Designing an antibody Fv against janus-B

The target was sex-regulated protein janus-B (janB) from the fruit fly Drosophila pseudoobscura pseudoobscura. The modelled site lay across its beta strands and the neighbouring loops and helices.

Target sequence: MKILNCFSLIGQCAKPILRTYTSPAADLLKLPRVDIKEGKLRYLLLSVYIHGETKHARTVVRGWNTDSHDDIYYKNVRAMEKLGLCTKCLGGGKMDNDESARKIKIHGSCKTFGAANHHKTKEILLSSSKYKNFNITVKK

Starting Fv: VH: EVQLVESGGGLVKPGGSLRLSCAASGFTFSDYSMSWVRQTPEKRLEWVAYISSGGSYTYFPDSVQGRFTISRDNAKNSLYLQMNSLRAEDTAVYYCTRDETGDWEGFDYWGQGTTVTVSS VL: DIVMTQTPLSLSVTPGQPASISCKSSQSLLDSDGKTYLNWYLQKPGQSPQLLIYEVSNRFSGVPDRFSGSGSGTDFTLKISRVEAEDVGVYYCMQGTHFPWTFGGGTKVEIK

Here is the predicted structure of the unmutated complex.
Amino acid sequence: MKILNCFSLIGQCAKPILRTYTSPAADLLKLPRVDIKEGKLRYLLLSVYIHGETKHARTVVRGWNTDSHDDIYYKNVRAMEKLGLCTKCLGGGKMDNDESARKIKIHGSCKTFGAANHHKTKEILLSSSKYKNFNITVKK
Amino acid sequence: EVQLVESGGGLVKPGGSLRLSCAASGFTFSDYSMSWVRQTPEKRLEWVAYISSGGSYTYFPDSVQGRFTISRDNAKNSLYLQMNSLRAEDTAVYYCTRDETGDWEGFDYWGQGTTVTVSS
Amino acid sequence: DIVMTQTPLSLSVTPGQPASISCKSSQSLLDSDGKTYLNWYLQKPGQSPQLLIYEVSNRFSGVPDRFSGSGSGTDFTLKISRVEAEDVGVYYCMQGTHFPWTFGGGTKVEIK
């Protein structure tokens, strides 16, 4: 099976595929900043923006319990394209999300996109209501 | 240094239950994920349970899913394996293992093992 | 499940001579994080398994430098440059890239 080349997906949201009642700007503001599963996860740090308007990009954290960072990227790019939004990956890593212990460990990288700025990821998690009181550690 | 000591093994009939314990010392137990690995009489090794450092997240292979549960008491530095609906193929030496820092590198320290025999 | 196949099943080595053990996986062990989670364990007679090598080639703490690991993708090798009497036992490879985590069938090393 060929490894998906992430360059084929980078910033090429030139043609929105679906429009809703809401504007892309409203849809961007409604995006959850954090959408992560519990457990051992791969995650990506994504910049989401309206096509052609990068100065108002929204940085989001997406984590999924799958074998591949590419699966996470493809799923999110497709979802954003349906809203008329473009996606740029800012890197990835791994996360151990132990919700009942209120602990998250962040580490590692993504081969295709490199390591995310894990301290930025921690900052975003701590800004969310669900994770604001978690003990979040970054490992090298 | 790092020590893992298993107990609770024994002879049990098919369909029975058994609870294994593991006492940990020499490291900060609550910082580490833990696993159980078993070794069959044929000397094959099989991972059978995983628990996160805080205890909220567990994994099992299909062979024991729904029959085994794993738990921990971080205040007592103890790990447990509850085995229900035991079968002859569950006969093995059961090892308590510490998952290496980062959880992705495998089992760095092992206990001495406790023997479970399932026989009619 | 990922099948881990070790060869040979056993080998007898003259003390001081090299030994080599092969481990092959049914799928690539290269993770999407760029690392390969292939480990080697030794179980000495009457003992529990102990970690020798992690991430293909990294020696665990206290492991002599006569042990070395190599390989990539699906093909991996453990080498002992000069076998000593204390090296006898059963060697297992293990993969941590794909759930569920699986072990090879073992290779018994004896001194002749």
């Amino acid at each position: 099976m060929k490894i998906l080349n992430c360059f084929s997906l980078i910033g090429q949201c030139a043609k929105p595929i679906l429009r809703t009642y809401t504007s892309p700007a409203a849809d961007l503001l409604k995006l959850p900043r954090v959408d992560i599963k519990e457990g051992k996860l791969r995650y990506l740090l994504l910049s989401v923006y309206i096509h052609g308007e990068t100065k108002h990009a929204r940085t989001v954290v997406r984590g999924w319990n799958t074998d591949s960072h590419d699966d996470i990227y493809y799923k999110n790019v497709r979802a954003m394209e349906k809203l008329g939004l473009c996606t740029k990956c800012l890197g990835g890593g791994k996360m151990d999300n132990d919700e009942s212990a209120r602990k998250i460990k962040i580490h590692g990288s993504c081969k295709t996109f490199g390591a995310a700025n894990h301290h930025k990821t921690k900052e975003i998690l701590l800004s969310s209501s669900k994770y604001k009181n978690f003990n979040i550690t970054v490992k090298k | 240094e790092v020590q893992l000591v298993e107990s609770g093994g024994g002879l049990v009939k098919p369909g029975g239950s058994l609870r294994l314990s593991c006492a940990a010392s020499g490291f900060t137990f609550s910082d580490y994920s833990m696993s159980w690995v078993r070794q069959t009489p044929e000397k094959r090794l099989e991972w059978v349970a995983y628990i996160s450092s805080g205890g909220s997240y567990t994994y099992f292979p299909d062979s024991v899913q729904g029959r085994f549960t794993i738990s921990r008491d971080n205040a007592k530095n103890s790990l447990y394996l509850q085995m229900n609906s035991l079968r002859a193929e569950d006969t093995a030496v059961y090892y308590c293992t510490r998952d290496e820092t980062g959880d992705w590198e495998g089992f760095d320290y092992w206990g001495q093992g406790t023997t479970v025999t399932v026989s009619s | 499940d990922i099948v881990m196949t070790q060869t040979p099943l056993s080998l007898s080595v003259t003390p001081g001579q090299p030994a080599s053990i092969s481990c092959k996986s049914s799928q690539s062990l290269l993770d999407s994080d760029g690392k390969t989670y292939l480990n080697w364990y030794l179980q000495k007679p009457g003992q529990s398994p102990q970690l020798l090598i992690y991430e293909v080639s990294n020696r665990f703490s206290g492991v002599p430098d006569r042990f070395s690991g190599s390989g990539s993708g699906t093909d991996f090798t453990l080498k002992i440059s000069r076998v000593e009497a204390e090296d006898v036992g059963v060697y297992y490879c293990m993969q941590g890239t794909h759930f569920p985590w699986t072990f090879g069938g073992g290779t018994k090393v004896e001194i002749k």

HC and LC mark the antibody's heavy and light chains, and residues without a prefix belong to janB. Numbering runs sequentially along each chain. Every structure here, and every gain, loss or tie, was computed rather than measured.

Trial 1. The short version for HC Y59→E, HC D103→W and LC D31→Y: likely binding as poor as before. Neither this variant nor the starting Fv could be placed reliably on janB, leaving no contacts to compare. The start remained the current lead.

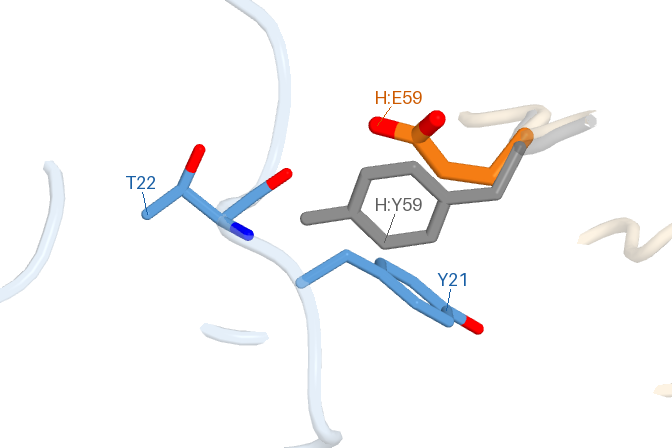
HC Y59→E near target Y21 and T22, with the old binder laid onto the new pose (old side chain gray, new orange, target residues blue). These views use one predicted model apiece and draw its polar contacts as dashes; only those that persist from model to model count as bonds in the text.

Trial 2. The HC S53→Y, HC T101→W and HC E105→Y mutant was predicted to bind more avidly than the start and became the current lead. A definite pose emerged. In CDR-H2, HC Y53 hydrogen-bonded to the backbone of D96 and K103 and lay against both, along with D98, A101 and K105. In CDR-H3, HC W101 rested on K105 and K139, while HC Y105 found no lasting partner. Aromatic rings suit the long hydrocarbon stems of lysines, a plausible reason for the gain, though no change was tested alone.

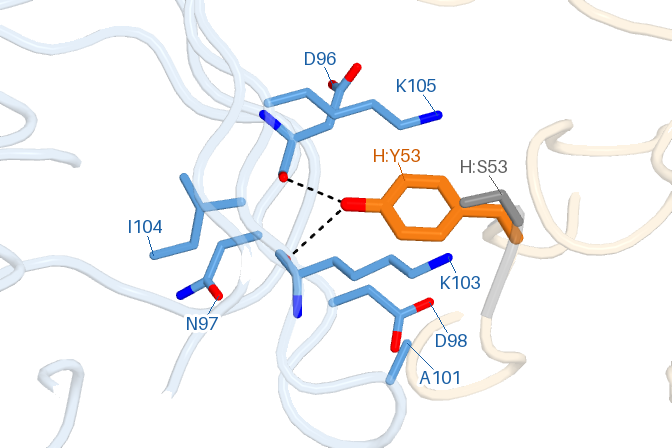
HC S53→Y with target D96, D98, A101, K103 and K105.

Trial 3. Following HC W104→Y, HC Y105→E and LC W101→Y, predicted binding was probably reduced, and the set was dropped. The pose became uncertain again. Neither heavy-chain residue had held a steady contact, and LC W101 in CDR-L3 had only grazed K40, so the contacts explained little.

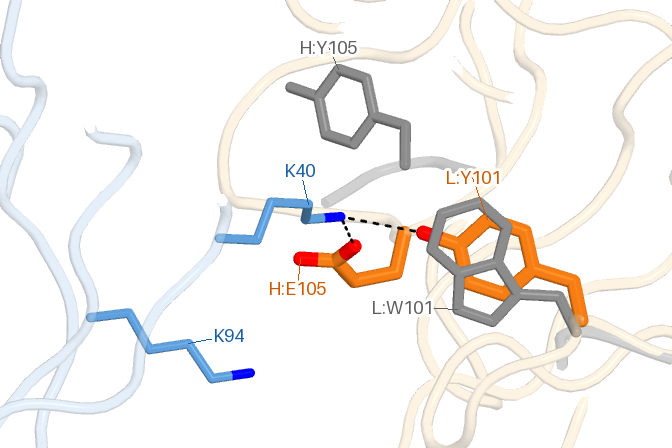
HC Y105→E and LC W101→Y near target K40 and K94, with the old binder laid onto the new pose.

Trial 4. If tested, HC T97→A, HC D99→Y, HC Y105→E and LC N39→Y together should come out far ahead of the current lead, and all were kept. The restored HC E105 formed salt bridges with K40 and K94, and HC Y99 brushed K40, while the other two positions stayed out of contact. CDR-H2 gained hydrogen bonds to S100 and D96, although HC D31 lost its salt bridge to K103. Pairing an acid with lysines may have helped, but the same glutamate had not rescued trial 3.

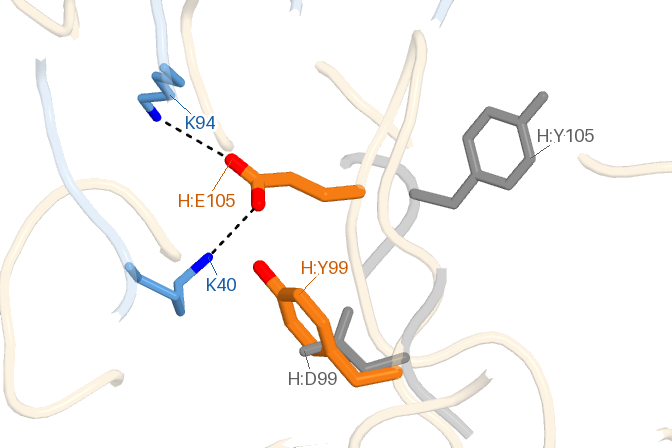
HC Y105→E and HC D99→Y with target K40 and K94.

Trial 5. The short version for HC E100→Y, HC W104→L and HC G106→A: likely worse binding, so the lead stood. None of these CDR-H3 residues had steadily touched janB, and the new HC Y100 only skimmed K139. The cost may have been indirect, since HC W101 lost its packing against K94, HC G102 its hydrogen bond to H107, and HC E105 its bridge to K40.

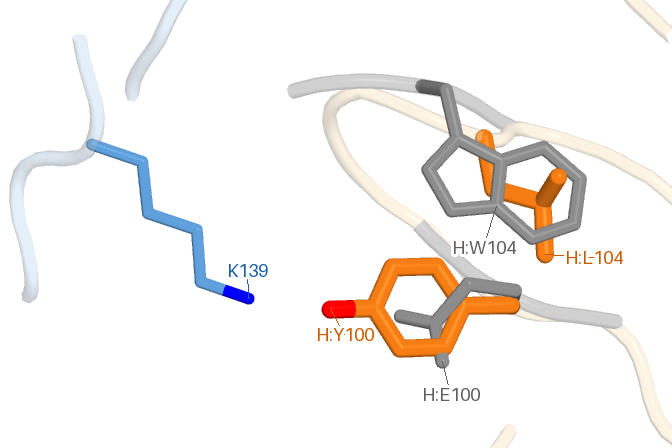
HC E100→Y and HC W104→L with target K139.

Trial 6. The HC D103→E, HC G106→A and LC T97→E mutant was expected to bind slightly more avidly and took the lead. In CDR-L3, LC E97 turned a glancing contact with R42 into a salt bridge. Neither new heavy-chain residue engaged the target. Elsewhere, HC D31 paired with K103 and HC E100 with K139, but HC E105 lost both its bridges, a trade that might explain the small margin.

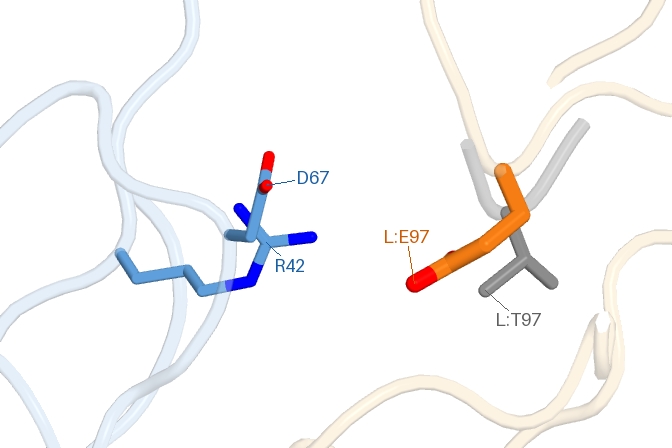
LC T97→E with target R42 and D67.

Trial 7. Following LC G96→S, modelled binding was essentially unaltered, and the change was not kept. This CDR-L3 position had no stable contact either way. New contacts between CDR-H3 and K140 appeared, perhaps offset by the positive LC K35 approaching that same lysine.

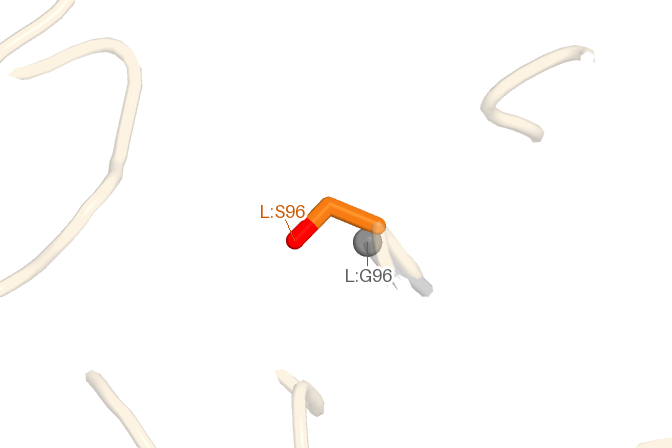
LC G96→S, with no target residue close enough to draw.

Trial 8. If LC F99→Y were tested, it should come out about level with the current lead, which stayed. Unlike the phenylalanine, this CDR-L3 tyrosine just reached K40. Elsewhere, hydrogen bonds were gained to D98 and R42, while bonds to S100 and K139 were lost.

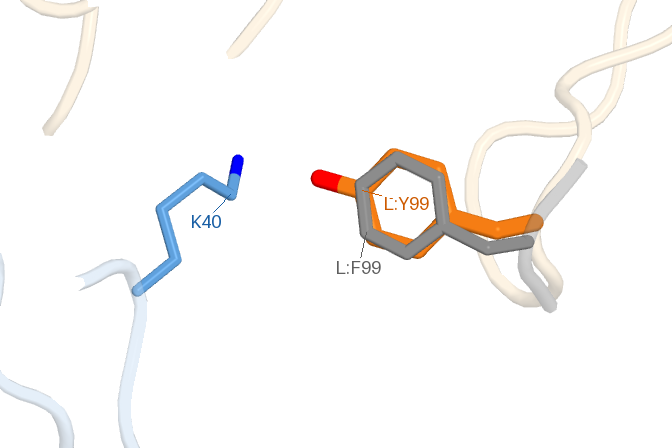
LC F99→Y with target K40.

Trial 9. The short version for LC D31→E: likely far worse binding, so it was discarded. The CDR-L1 aspartate had bridged both R42 and K94, and with glutamate the Fv no longer had a dependable pose. The charge was the same and the side chain only one carbon longer, suggesting that this spot required a precise reach.

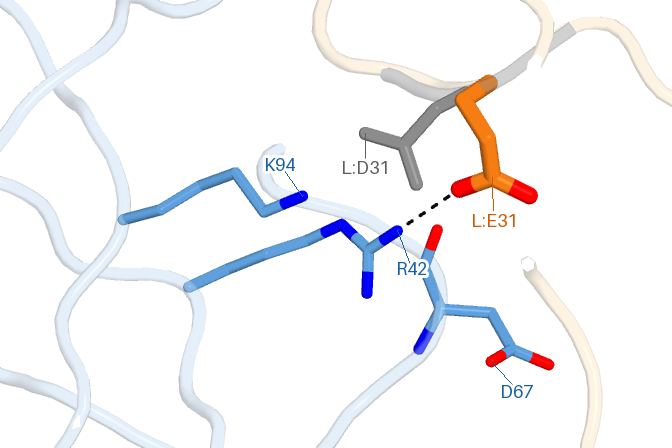
LC D31→E with target R42, D67 and K94.

Trial 10. The HC E103→D, LC Y39→N and LC E97→T mutant was predicted to bind much as the current lead did, and was set aside. HC D103 grazed K139 and LC N39 had no partner. LC T97 gave up the R42 salt bridge, but HC E105 regained one with K40, and packing was added at E38 and K111. The bridge from LC E97 therefore looked replaceable.

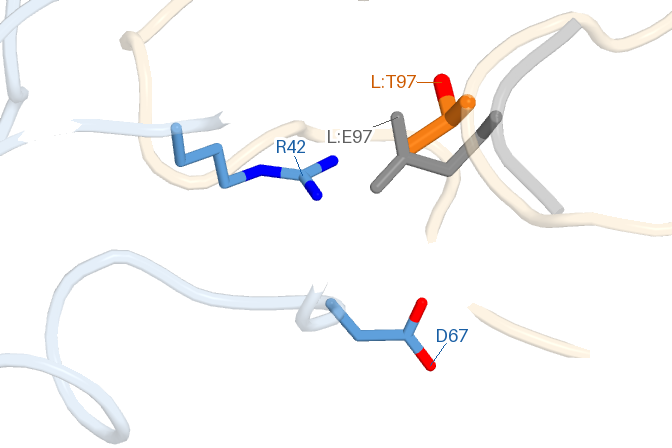
LC E97→T with target R42 and D67.

Trial 11. Following LC K35→R, LC G96→S and LC F99→Y, computed binding was enhanced, giving a new lead. LC R35 in CDR-L1 only brushed H107, as the lysine had, LC Y99 skimmed K40, and LC S96 stayed clear. These contacts did not explain the gain. The two CDR-L3 changes had each been neutral alone, pointing to either the arginine or the combination.

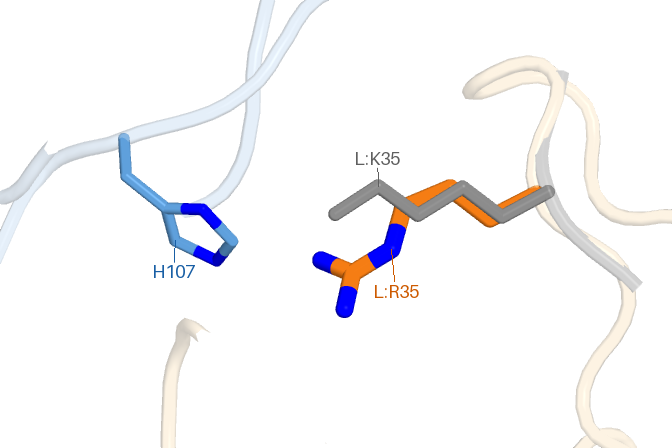
LC K35→R with target H107.

Trial 12. If HC Y57→N, HC G102→A and LC L30→D were tested together, they should come out far behind the current lead, and none was kept. HC Y57 in CDR-H2 had lain against G39 and K40 while hydrogen-bonding to D96. The smaller asparagine instead met E38 and the N97 backbone, and HC Y50 also lost its hold on K40. HC A102 made only faint contacts, and LC D30 lost the leucine's light touch on K111. Losing aromatic packing was a plausible cause, though it was not isolated.

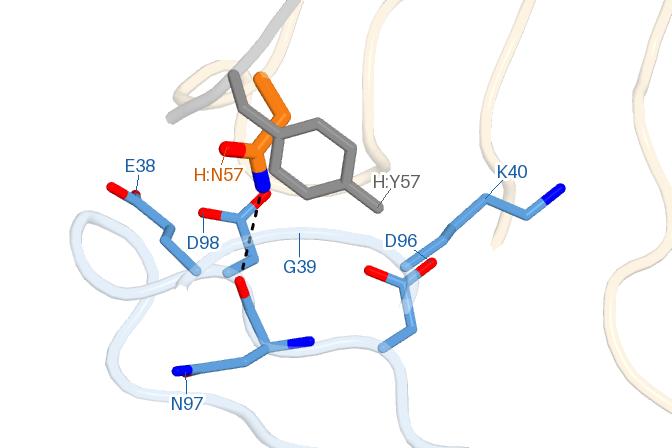
HC Y57→N with target E38, G39, K40, D96, N97 and D98.

Trial 13. The short version for LC H98→R: likely no real change, so the histidine stayed. It had made no steady contact, whereas the CDR-L3 arginine leaned on D67 and hydrogen-bonded to its backbone. However, it also brought positive charge near R42, and the LC E97 salt bridge vanished, possibly cancelling the benefit.

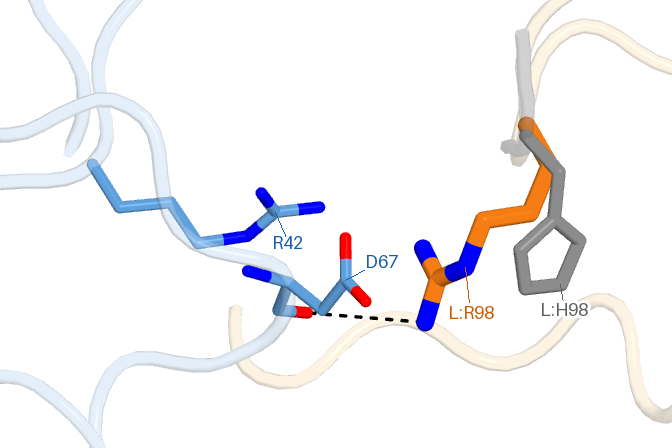
LC H98→R with target R42 and D67.

Trial 14. The LC Y39→N mutant was expected to bind slightly more avidly than the current lead and replaced it. Neither residue at this CDR-L1 position engaged janB, and HC E105 lost a hydrogen bond to H107, so the contacts left the gain unexplained.

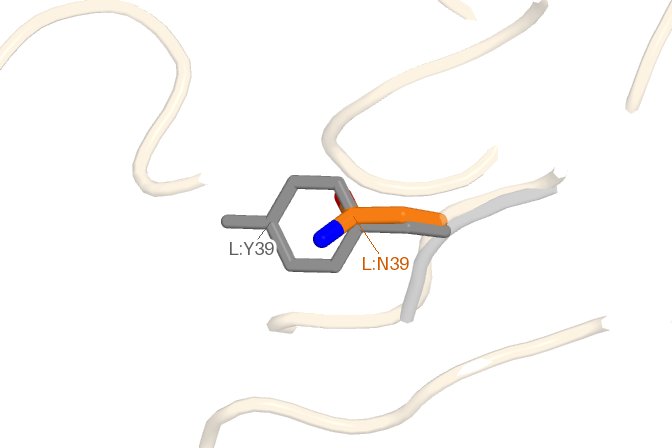
LC Y39→N, with no target residue close enough to draw.

The trial 14 design was the best overall, with predicted binding far better than the start's. It carried HC S53→Y, HC T97→A, HC D99→Y, HC T101→W, HC D103→E and HC G106→A, plus LC K35→R, LC G96→S, LC T97→E and LC F99→Y.

Final Fv: VH: EVQLVESGGGLVKPGGSLRLSCAASGFTFSDYSMSWVRQTPEKRLEWVAYISYGGSYTYFPDSVQGRFTISRDNAKNSLYLQMNSLRAEDTAVYYCARYEWGEWEAFDYWGQGTTVTVSS VL: DIVMTQTPLSLSVTPGQPASISCKSSQSLLDSDGRTYLNWYLQKPGQSPQLLIYEVSNRFSGVPDRFSGSGSGTDFTLKISRVEAEDVGVYYCMQSEHYPWTFGGGTKVEIK

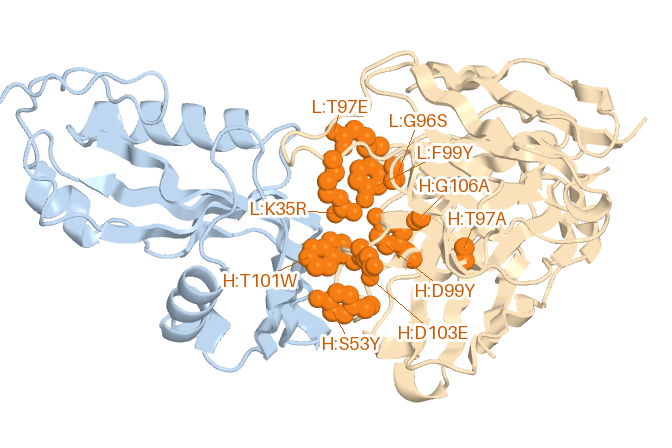
The final complex, with janB pale blue, the Fv pale orange and side chains that differ from the start as orange spheres.

The predictions favored aromatic rings over janB's strands: HC Y53 between D96 and K105, HC Y57 at K40 and D96, and HC W101 across a patch including K94, H107 and K139. Small CDR-H2 residues added hydrogen bonds to D98 and S100. Around these, acids met basic side chains, with LC D31 at R42 and K94, LC D33 at K94, HC D31 at K103 and HC E100 at K139. The bridges from HC E105 to K40 and LC E97 to R42 seemed more negotiable.

The clearest thing to avoid was lengthening the LC D31 aspartate. The predictions also argued, through grouped changes only, for caution in replacing HC Y57 or HC W104, and they gave no reward for added positive charge beside R42.